# Design review: a minibinder against a phosphotyrosine phosphatase I domain protein

The target is a phosphotyrosine protein phosphatase I domain-containing protein from Bacteria candidate phyla.

Target sequence: MRTILLVCHANTARSVMAQALLQRMLAERDALEGVRIRSGGIAPYARDGMLPSLDARIVLREEGIHLGEDDLVSTDLKRHRHLLAEADLIVTMTVQQKHMVEDFAEARGRPVLTLRELAGEEGDIGDPATQGEEAFRACRDEIRRCLERSVDRLLLALST

Starting minibinder, 64 residues: QEEDDEEEIAELAKELEEEAKSSKDSPLVKSLLKQLAKNPDASKSQLIIFLRLALAILMEEQEQ

Predicted complex (target, then binder):
């Protein structure tokens, strides 16, 4: 069993969309049984138990992904450091988040890449918060594109 | 089993070095090599996962 930890600031938008999309991609490849996907927030203001943002729910629903009321609620990684220690791969949405994760002793030795690096690119996935549905839709599409380029690499790298 | 992991690490590291030589100077190559160099606490399993990822990324980038 391999574990991927997806990280953004609050765990209510970008990492939620990434988790939902990646879970579907792995399920479509019959690979979900071998990979556990977790997500969390690393920002000082991250909290446990926050619902995914409304705009994230809307743009995921547009792709046929329907989150129930208990699905993908937020996790504050500062309070759940064991999630860093158990991860085989940590993927962040931004370079800033990558450095924040690397400051935790529990992340020592763990591969940490941004989503764009995993996709063979540079830069950040921008925060769509407060910018409306179109910004969330663009963010979802960008995340999906990066994951599509990465999923076969992930499965190969995590194989035993 | 430990010897098998050490052999895989050595083979992957050799292949990554070959790909890094043949790739154009890219910030992505530099970032991946920098992360490898600063990760002294990695277990063999963690090194293998990182090396497989880095190699797969670099090989695909050179095909474009």
């Amino acid at each position: 069993m391999r574990t991927i930890l997806l990280v953004c600031h609050a765990n209510t938008a970008r990492s939620v969309m990434a988790q939902a999309l990646l879970q579907r991609m792995l399920a479509e490849r019959d690979a979900l049984e071998g990979v556990r996907i977790r997500s969390g927030g690393i920002a000082p203001y991250a909290r446990d138990g926050m619902l995914p943002s409304l705009d994230a729910r809307i743009v995921l629903r547009e792709e046929g992904i329907h989150l129930g009321e208990d699905d993908l609620v937020s996790t504050d990684l500062k309070r759940h450091r064991h999630l860093l220690a158990e991860a085989d791969l940590i993927v962040t949405m931004t370079v800033q988040q990558k450095h924040m994760v690397e400051d935790f002793a529990e992340a020592r030795g763990r591969p940490v890449l941004t989503l764009r690096e995993l996709a063979g690119e540079e830069g950040d996935i921008g925060d769509p918060a407060t910018q409306g549905e179109e910004a969330f839709r663009a963010c979802r599409d960008e995340i999906r594109r990066c994951l599509e380029r990465s999923v076969d690499r992930l499965l190969l790298a995590l194989s035993t | 089993q430990e010897e098998d992991d050490e052999e895989e690490i050595a083979e992957l590291a050799k292949e990554l070095e070959e790909e890094a030589k043949s790739s154009k100077d890219s910030p992505l190559v530099k970032s991946l090599l920098k992360q490898l160099a600063k990760n002294p606490d990695a277990s063999k399993s963690q090194l293998i996962i990182f090396l497989r990822l880095a190699l797969a990324i670099l090989m695909e980038e050179q095909e474009q």

The structures and the outcomes below are all computed: each effect is a structure prediction model's judgement of the interface, and no experiment has confirmed any of it.

## Helix 3, from the Gly109 loop to Arg153

Round 1 tested Ala56→Met. Ala56 sat on the binder's third helix, where its small side chain packed against the target's Arg153. The predicted outcome of Ala56→Met for engagement of the target was no change, so the starting design remained the incumbent. Met56 kept the Arg153 contact and also reached the target's Leu156 and Ala157, while the binder's Ile49 lost its contact with Asp88. The longer hydrophobic side chain found more surface, but the gain may have been offset by that loss nearby.

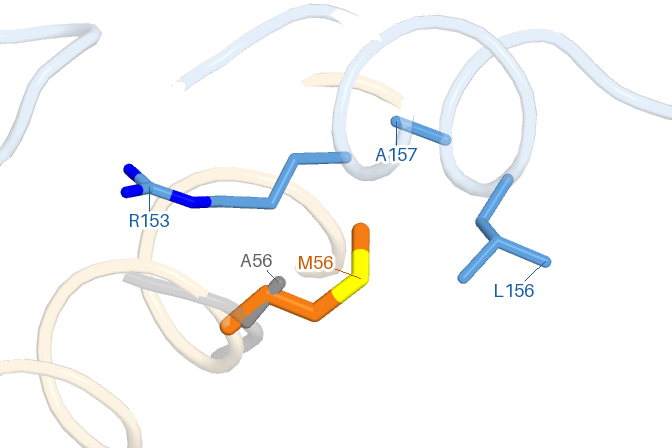
Close-up of Ala56→Met, with the old side chain in gray, the new one in orange and the target's Arg153, Leu156 and Ala157 in blue. Each close-up shows one of several predicted models, with close polar atoms joined by dashes; the text follows the consensus of the predictions, so the two can differ.

Round 2 tested Gln46→Tyr, nearer the start of the same helix. Gln46 had packed on Gly109 and Arg110 in a target loop. Applied to the incumbent, Gln46→Tyr was predicted to be binding-neutral, and it was not carried forward. Tyr46 touched Asp88, Arg110 and Pro111 and formed a hydrogen bond to Arg110, but gave up Gly109. Around it, Ile49 exchanged Asp88 for Pro111 and Ala157, and Leu53 gained Leu113. The aromatic ring probably replaced one set of useful contacts with another of similar worth.

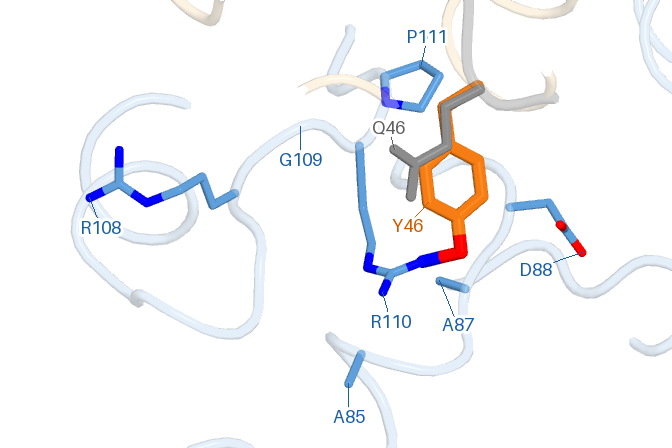
Close-up of Gln46→Tyr beside the target's Asp88, Gly109, Arg110 and Pro111.

Round 3 tested Glu60→Ile, toward the far end of helix 3. Glu60 had packed on the target's Arg153 and formed a salt bridge with it. With Glu60→Ile in place, the binder was predicted to outbind the incumbent, and it became the new one. Ile60 still packed on Arg153 and added Ala119 and Ser150. Elsewhere, Phe50 gained Gly109 and Arg110, and Gln46 gained a hydrogen bond to the backbone of Gly109. There were costs: Pro27 left Glu122, Ser31 lost its hydrogen bond to Glu117, and Lys38 lost its salt bridge with Glu102. The likely reason for the net gain is that broader hydrophobic contact was worth more than the charge pairing it replaced.

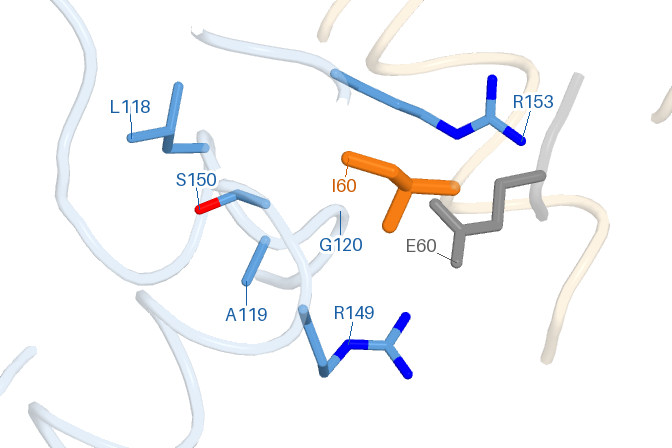
Close-up of Glu60→Ile beside the target's Ala119, Ser150 and Arg153.

## The Pro111 contact and the target's C-terminal end

Round 4 tested Phe50→His in the middle of helix 3. Phe50 had packed on the target's Gly109, Arg110 and Pro111. The predicted outcome of Phe50→His for engagement of the target was a large loss, and the incumbent stood. His50 still touched Arg110 and Pro111 and formed a hydrogen bond to the backbone of Gly109. Gln35 gained a hydrogen bond to Glu102 and contact with Pro111, while Gln46 lost its own bond to Gly109. A smaller, more polar ring is probably a poorer hydrophobic partner here, and the new hydrogen bonds did not make up for it.

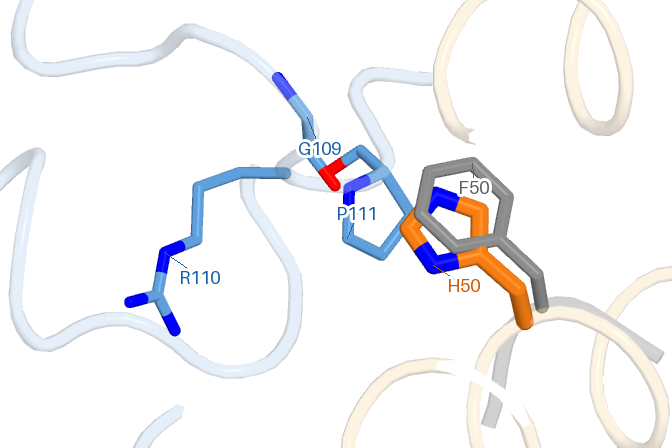
Close-up of Phe50→His beside the target's Gly109, Arg110 and Pro111.

Round 5 tested Arg52→Tyr. Arg52 had made hydrogen bonds to the backbone of the target's Ala157 and Ser159 while packing on Ala157. Applied to the incumbent, Arg52→Tyr was predicted to disfavor binding strongly, and it was dropped. Tyr52 packed on Leu156, Ala157 and Thr160 but made neither hydrogen bond, and Leu53 lost Ala157, though Ile60 picked up Arg149. The loss of the two backbone hydrogen bonds is the likeliest cause.

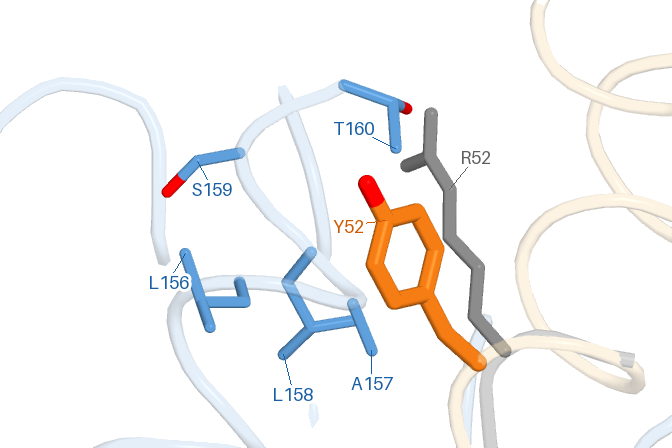
Close-up of Arg52→Tyr beside the target's Leu156, Ala157, Ser159 and Thr160.

Round 6 tested Met59→Leu. Met59, late in helix 3, had packed on the target's Arg153. With Met59→Leu in place, the binder was predicted to match the incumbent, which was kept. Leu59 made the same contact with Arg153. The two side chains are both hydrophobic and similar in size, which fits the result.

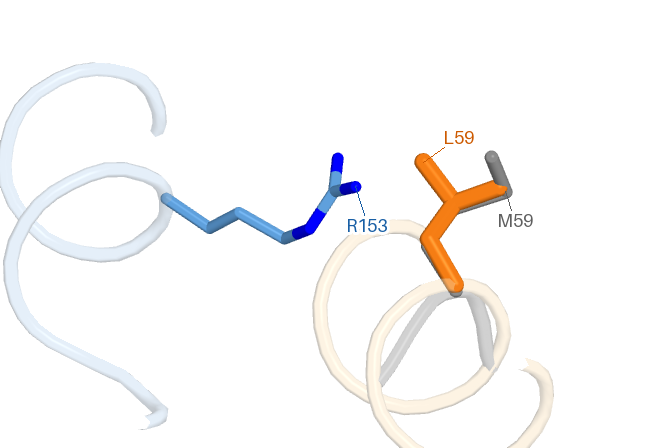
Close-up of Met59→Leu beside the target's Arg153.

## Both ends of helix 3

Round 7 tested Ile60→Thr, at the position changed in round 3. Ile60 had packed on the target's Ala119, Ser150 and Arg153. The predicted outcome of Ile60→Thr for engagement of the target was a loss, and Ile60 stayed. Thr60 packed on Arg153 and formed a hydrogen bond to it, but no longer reached Ala119 or Ser150. Gln46 lost its bond to Gly109, Leu53 lost Pro111, and Ile57 traded Leu113 for Arg153, while Ala56 gained Leu156. Threonine is smaller and more polar than isoleucine, so reduced hydrophobic contact is the probable reason.

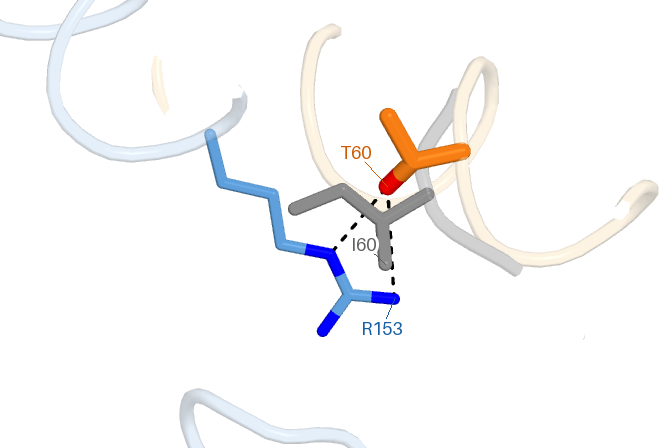
Close-up of Ile60→Thr beside the target's Arg153, with the old binder laid onto the new pose.

Round 8 tested Phe50→Ala, again replacing the ring that packed on the target's Gly109, Arg110 and Pro111. Applied to the incumbent, Phe50→Ala was predicted to disfavor binding by a large margin, and it was rejected. Ala50 kept only a marginal contact with Pro111. Its single methyl group is probably too small to cover the surface that the aromatic ring had filled.

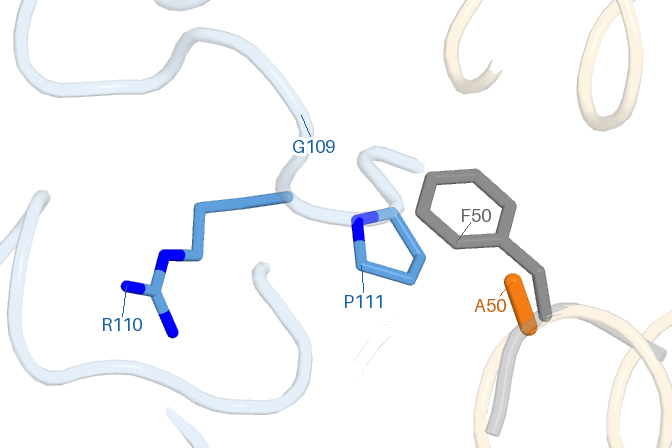
Close-up of Phe50→Ala beside the target's Gly109, Arg110 and Pro111.

Round 9 tested Glu63→Gln, close to the binder's C-terminus. Glu63 had formed a salt bridge with the target's Arg153. With Glu63→Gln in place, the binder was predicted to match the incumbent, which did not change. The neutral Gln63 had only a faint contact with Arg153. The salt bridge therefore seems to have contributed little.

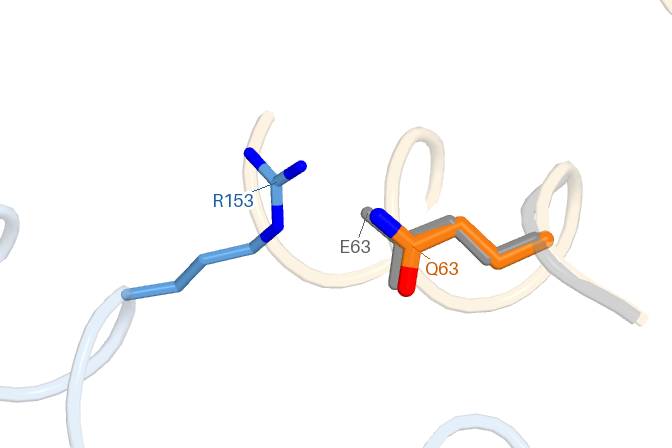
Close-up of Glu63→Gln beside the target's Arg153.

Round 10 tested Ile49→Tyr. Ile49 had packed on the target's Arg2, Asp88 and Leu158. The predicted outcome of Ile49→Tyr for engagement of the target was a large loss, and Ile49 was retained. Tyr49 formed a hydrogen bond to the backbone of Asp88 and packed on Asp88, Pro111, Ala157 and Leu158, but not Arg2. Its neighbors fared worse: Phe50 lost Arg110, Arg52 lost its bond to the Ala157 backbone, and Leu53 lost Ala157. Leu28 did gain Leu113. The bulkier ring may have pushed better-placed side chains out of position.

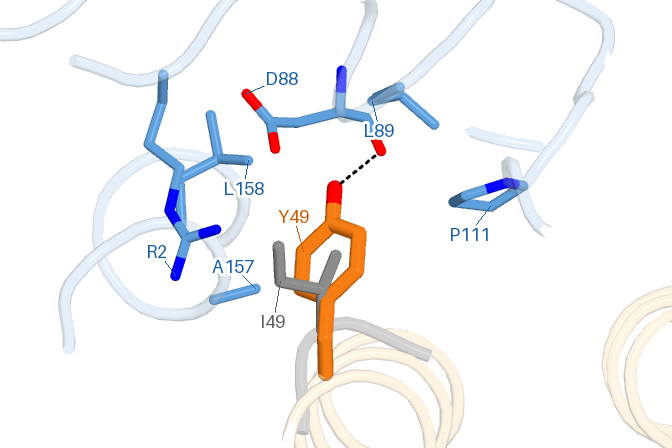
Close-up of Ile49→Tyr beside the target's Arg2, Asp88, Pro111, Ala157 and Leu158.

## From the helix 2 edge back to helix 3

Round 11 tested Lys38→Asn, at the end of the binder's second helix. In the incumbent, Lys38 had only a slight contact with the target's Arg108. Applied to the incumbent, Lys38→Asn was predicted to be binding-neutral, and it was not adopted. Asn38 held no lasting contact, while Ser45 lost a hydrogen bond to Arg2 and Ile49 lost its packing there. Lys38 had little contact to lose, which probably explains the small effect.

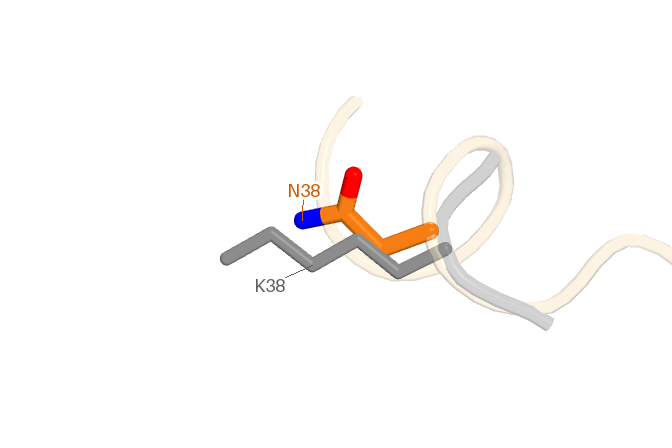
Close-up of Lys38→Asn, where no target residue is close enough to be drawn.

Round 12 tested Ala56→Leu, returning to the position from round 1. Ala56 now only grazed the target's Arg153. With Ala56→Leu in place, the binder was predicted to underperform the incumbent, and Ala56 was kept. Leu56 packed on Arg153, but Ile49 lost Arg2, Met59 lost Arg153 and Ile60 lost Ser150. The added bulk may have crowded its neighbors. Methionine, which is more flexible, had been neutral here, although that was before Ile60 was in place.

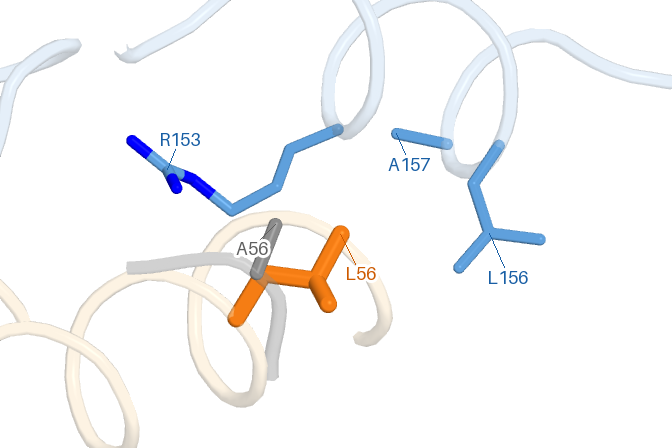
Close-up of Ala56→Leu beside the target's Arg153, Leu156 and Ala157.

Round 13 tested Arg52→Pro, at the residue holding the backbone of the target's Ala157 and Ser159 through hydrogen bonds. The predicted outcome of Arg52→Pro for engagement of the target was a large loss, and Arg52 remained. The model could not place this binder reliably, so there are no new contacts to interpret. Proline tends to disrupt the interior of a helix, and it also lacks arginine's hydrogen-bonding side chain; either could be responsible.

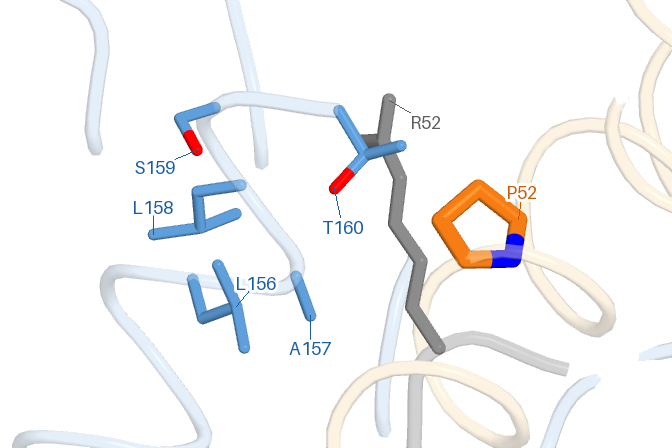
Close-up of Arg52→Pro beside the target's Leu156, Ala157, Ser159 and Thr160.

Round 14 tested Leu28→Lys, near the start of helix 2. Leu28 had packed on the target's Glu117 and Gly120. Applied to the incumbent, Leu28→Lys was predicted to be binding-neutral, and it was set aside. Lys28 kept both contacts, added Glu121 and formed a salt bridge with Glu122. Ser31 gained a hydrogen bond to Lys98, and Gln35 gained one to Glu102. A positive charge suits this acidic stretch, but that benefit may have only balanced the loss of a hydrophobic side chain.

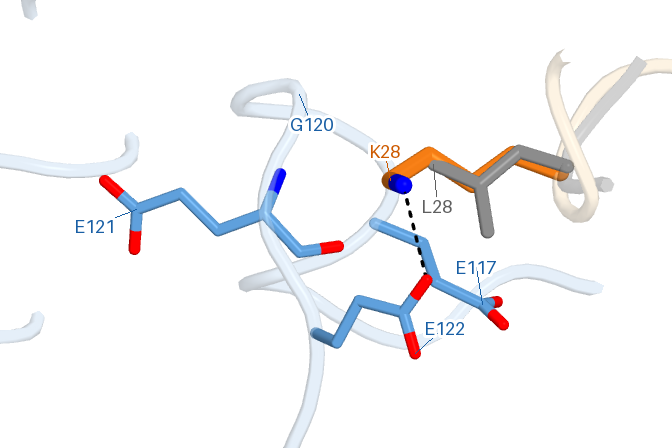
Close-up of Leu28→Lys beside the target's Glu117, Gly120, Glu121 and Glu122.

## The Arg153 salt bridge and the Glu117 edge

Round 15 tested Glu63→Ala, once more removing the salt bridge to the target's Arg153. With Glu63→Ala in place, the binder was predicted to match the incumbent, which carried on unchanged. Ala63 had no stable contact with the target, while Asn39 gained a hydrogen bond to the backbone of Gly109. As with glutamine, losing the charge made little difference, which suggests the salt bridge was dispensable.

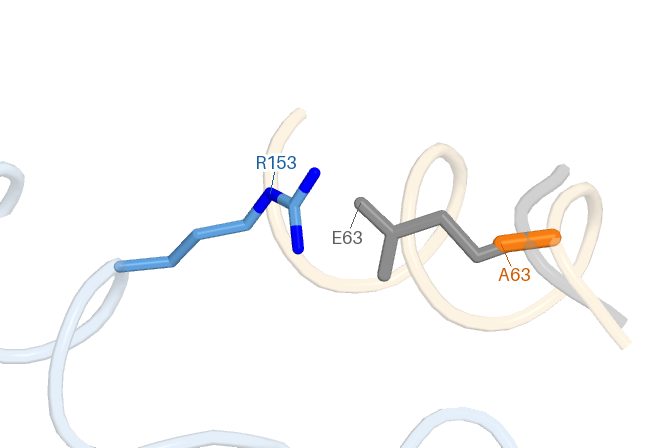
Close-up of Glu63→Ala beside the target's Arg153.

Round 16 tested Leu28→Ile, where leucine had packed on the target's Glu117 and Gly120. The predicted outcome of Leu28→Ile for engagement of the target was an improvement, and the mutation was carried forward. Ile28 touched the same two residues. Ser31 gained a hydrogen bond to Lys98, Gln35 gained one to Glu102, and Ile57 exchanged Leu113 for Leu118. The contacts do not fully explain the gain, since the same two hydrogen bonds had appeared with Lys28 without any predicted benefit.

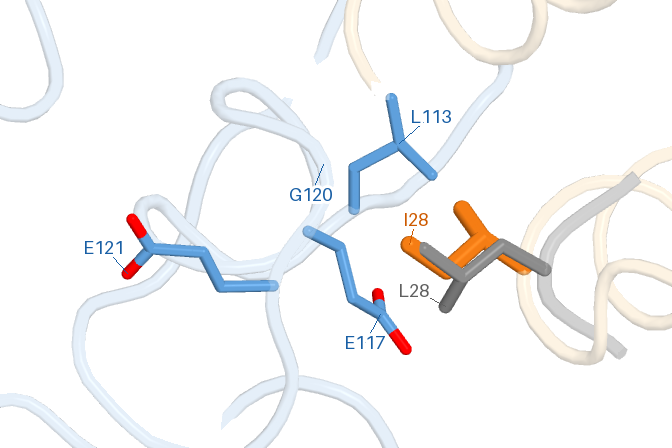
Close-up of Leu28→Ile beside the target's Leu113, Glu117, Gly120 and Glu121.

## The assembled interface

The overall best was the design carrying Glu60→Ile/Leu28→Ile, predicted to bind far better than the starting design.

Final binder sequence: QEEDDEEEIAELAKELEEEAKSSKDSPIVKSLLKQLAKNPDASKSQLIIFLRLALAILMIEQEQ

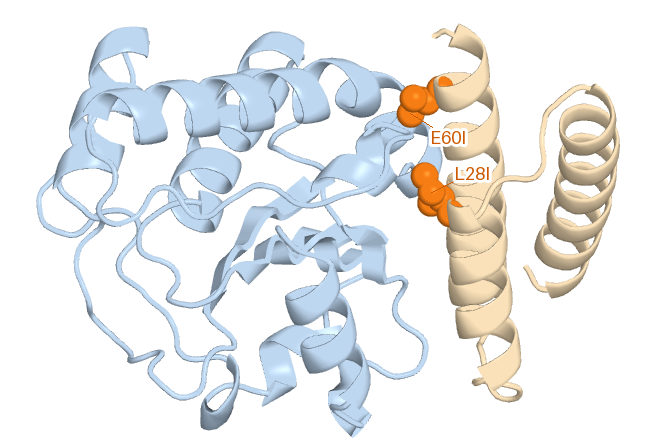
The whole final complex, with the target in pale blue, the binder in pale orange and the side chains that differ from the start as orange spheres.

## What this target wants from a binder

The predictions favor a helix 3 that presents a hydrophobic face flanked by one well-placed arginine. Position 50 needs a large aromatic side chain against Gly109, Arg110 and Pro111; histidine and alanine both brought large predicted losses. Position 52 needs arginine to hold the backbone of Ala157 and Ser159, even though it lies near the target's like-charged Arg2. Tyrosine and proline both failed there in the predictions.

Position 49 favors isoleucine over the bulkier tyrosine. Position 60 favors isoleucine, which reaches Ala119 and Ser150 as well as Arg153; glutamate and threonine both ranked below it. Position 56 is best kept small, since leucine was predicted to cost binding and methionine gained nothing.

On helix 2, position 28 favors isoleucine beside Glu117 and Gly120, for reasons that remain unclear. Lysine there was tolerated but no better than leucine.

Other positions leave more freedom. Gln46 and Met59 each accepted the one substitution tried, and Lys38 and Glu63 appear to matter little, so they are reasonable places to adjust other properties. What to avoid is polar or undersized replacements at 50 and 60, loss of the arginine at 52, and added bulk at 49 or 56. A new hydrogen bond or salt bridge is not enough by itself: several appeared in designs that were predicted to be no better, or worse.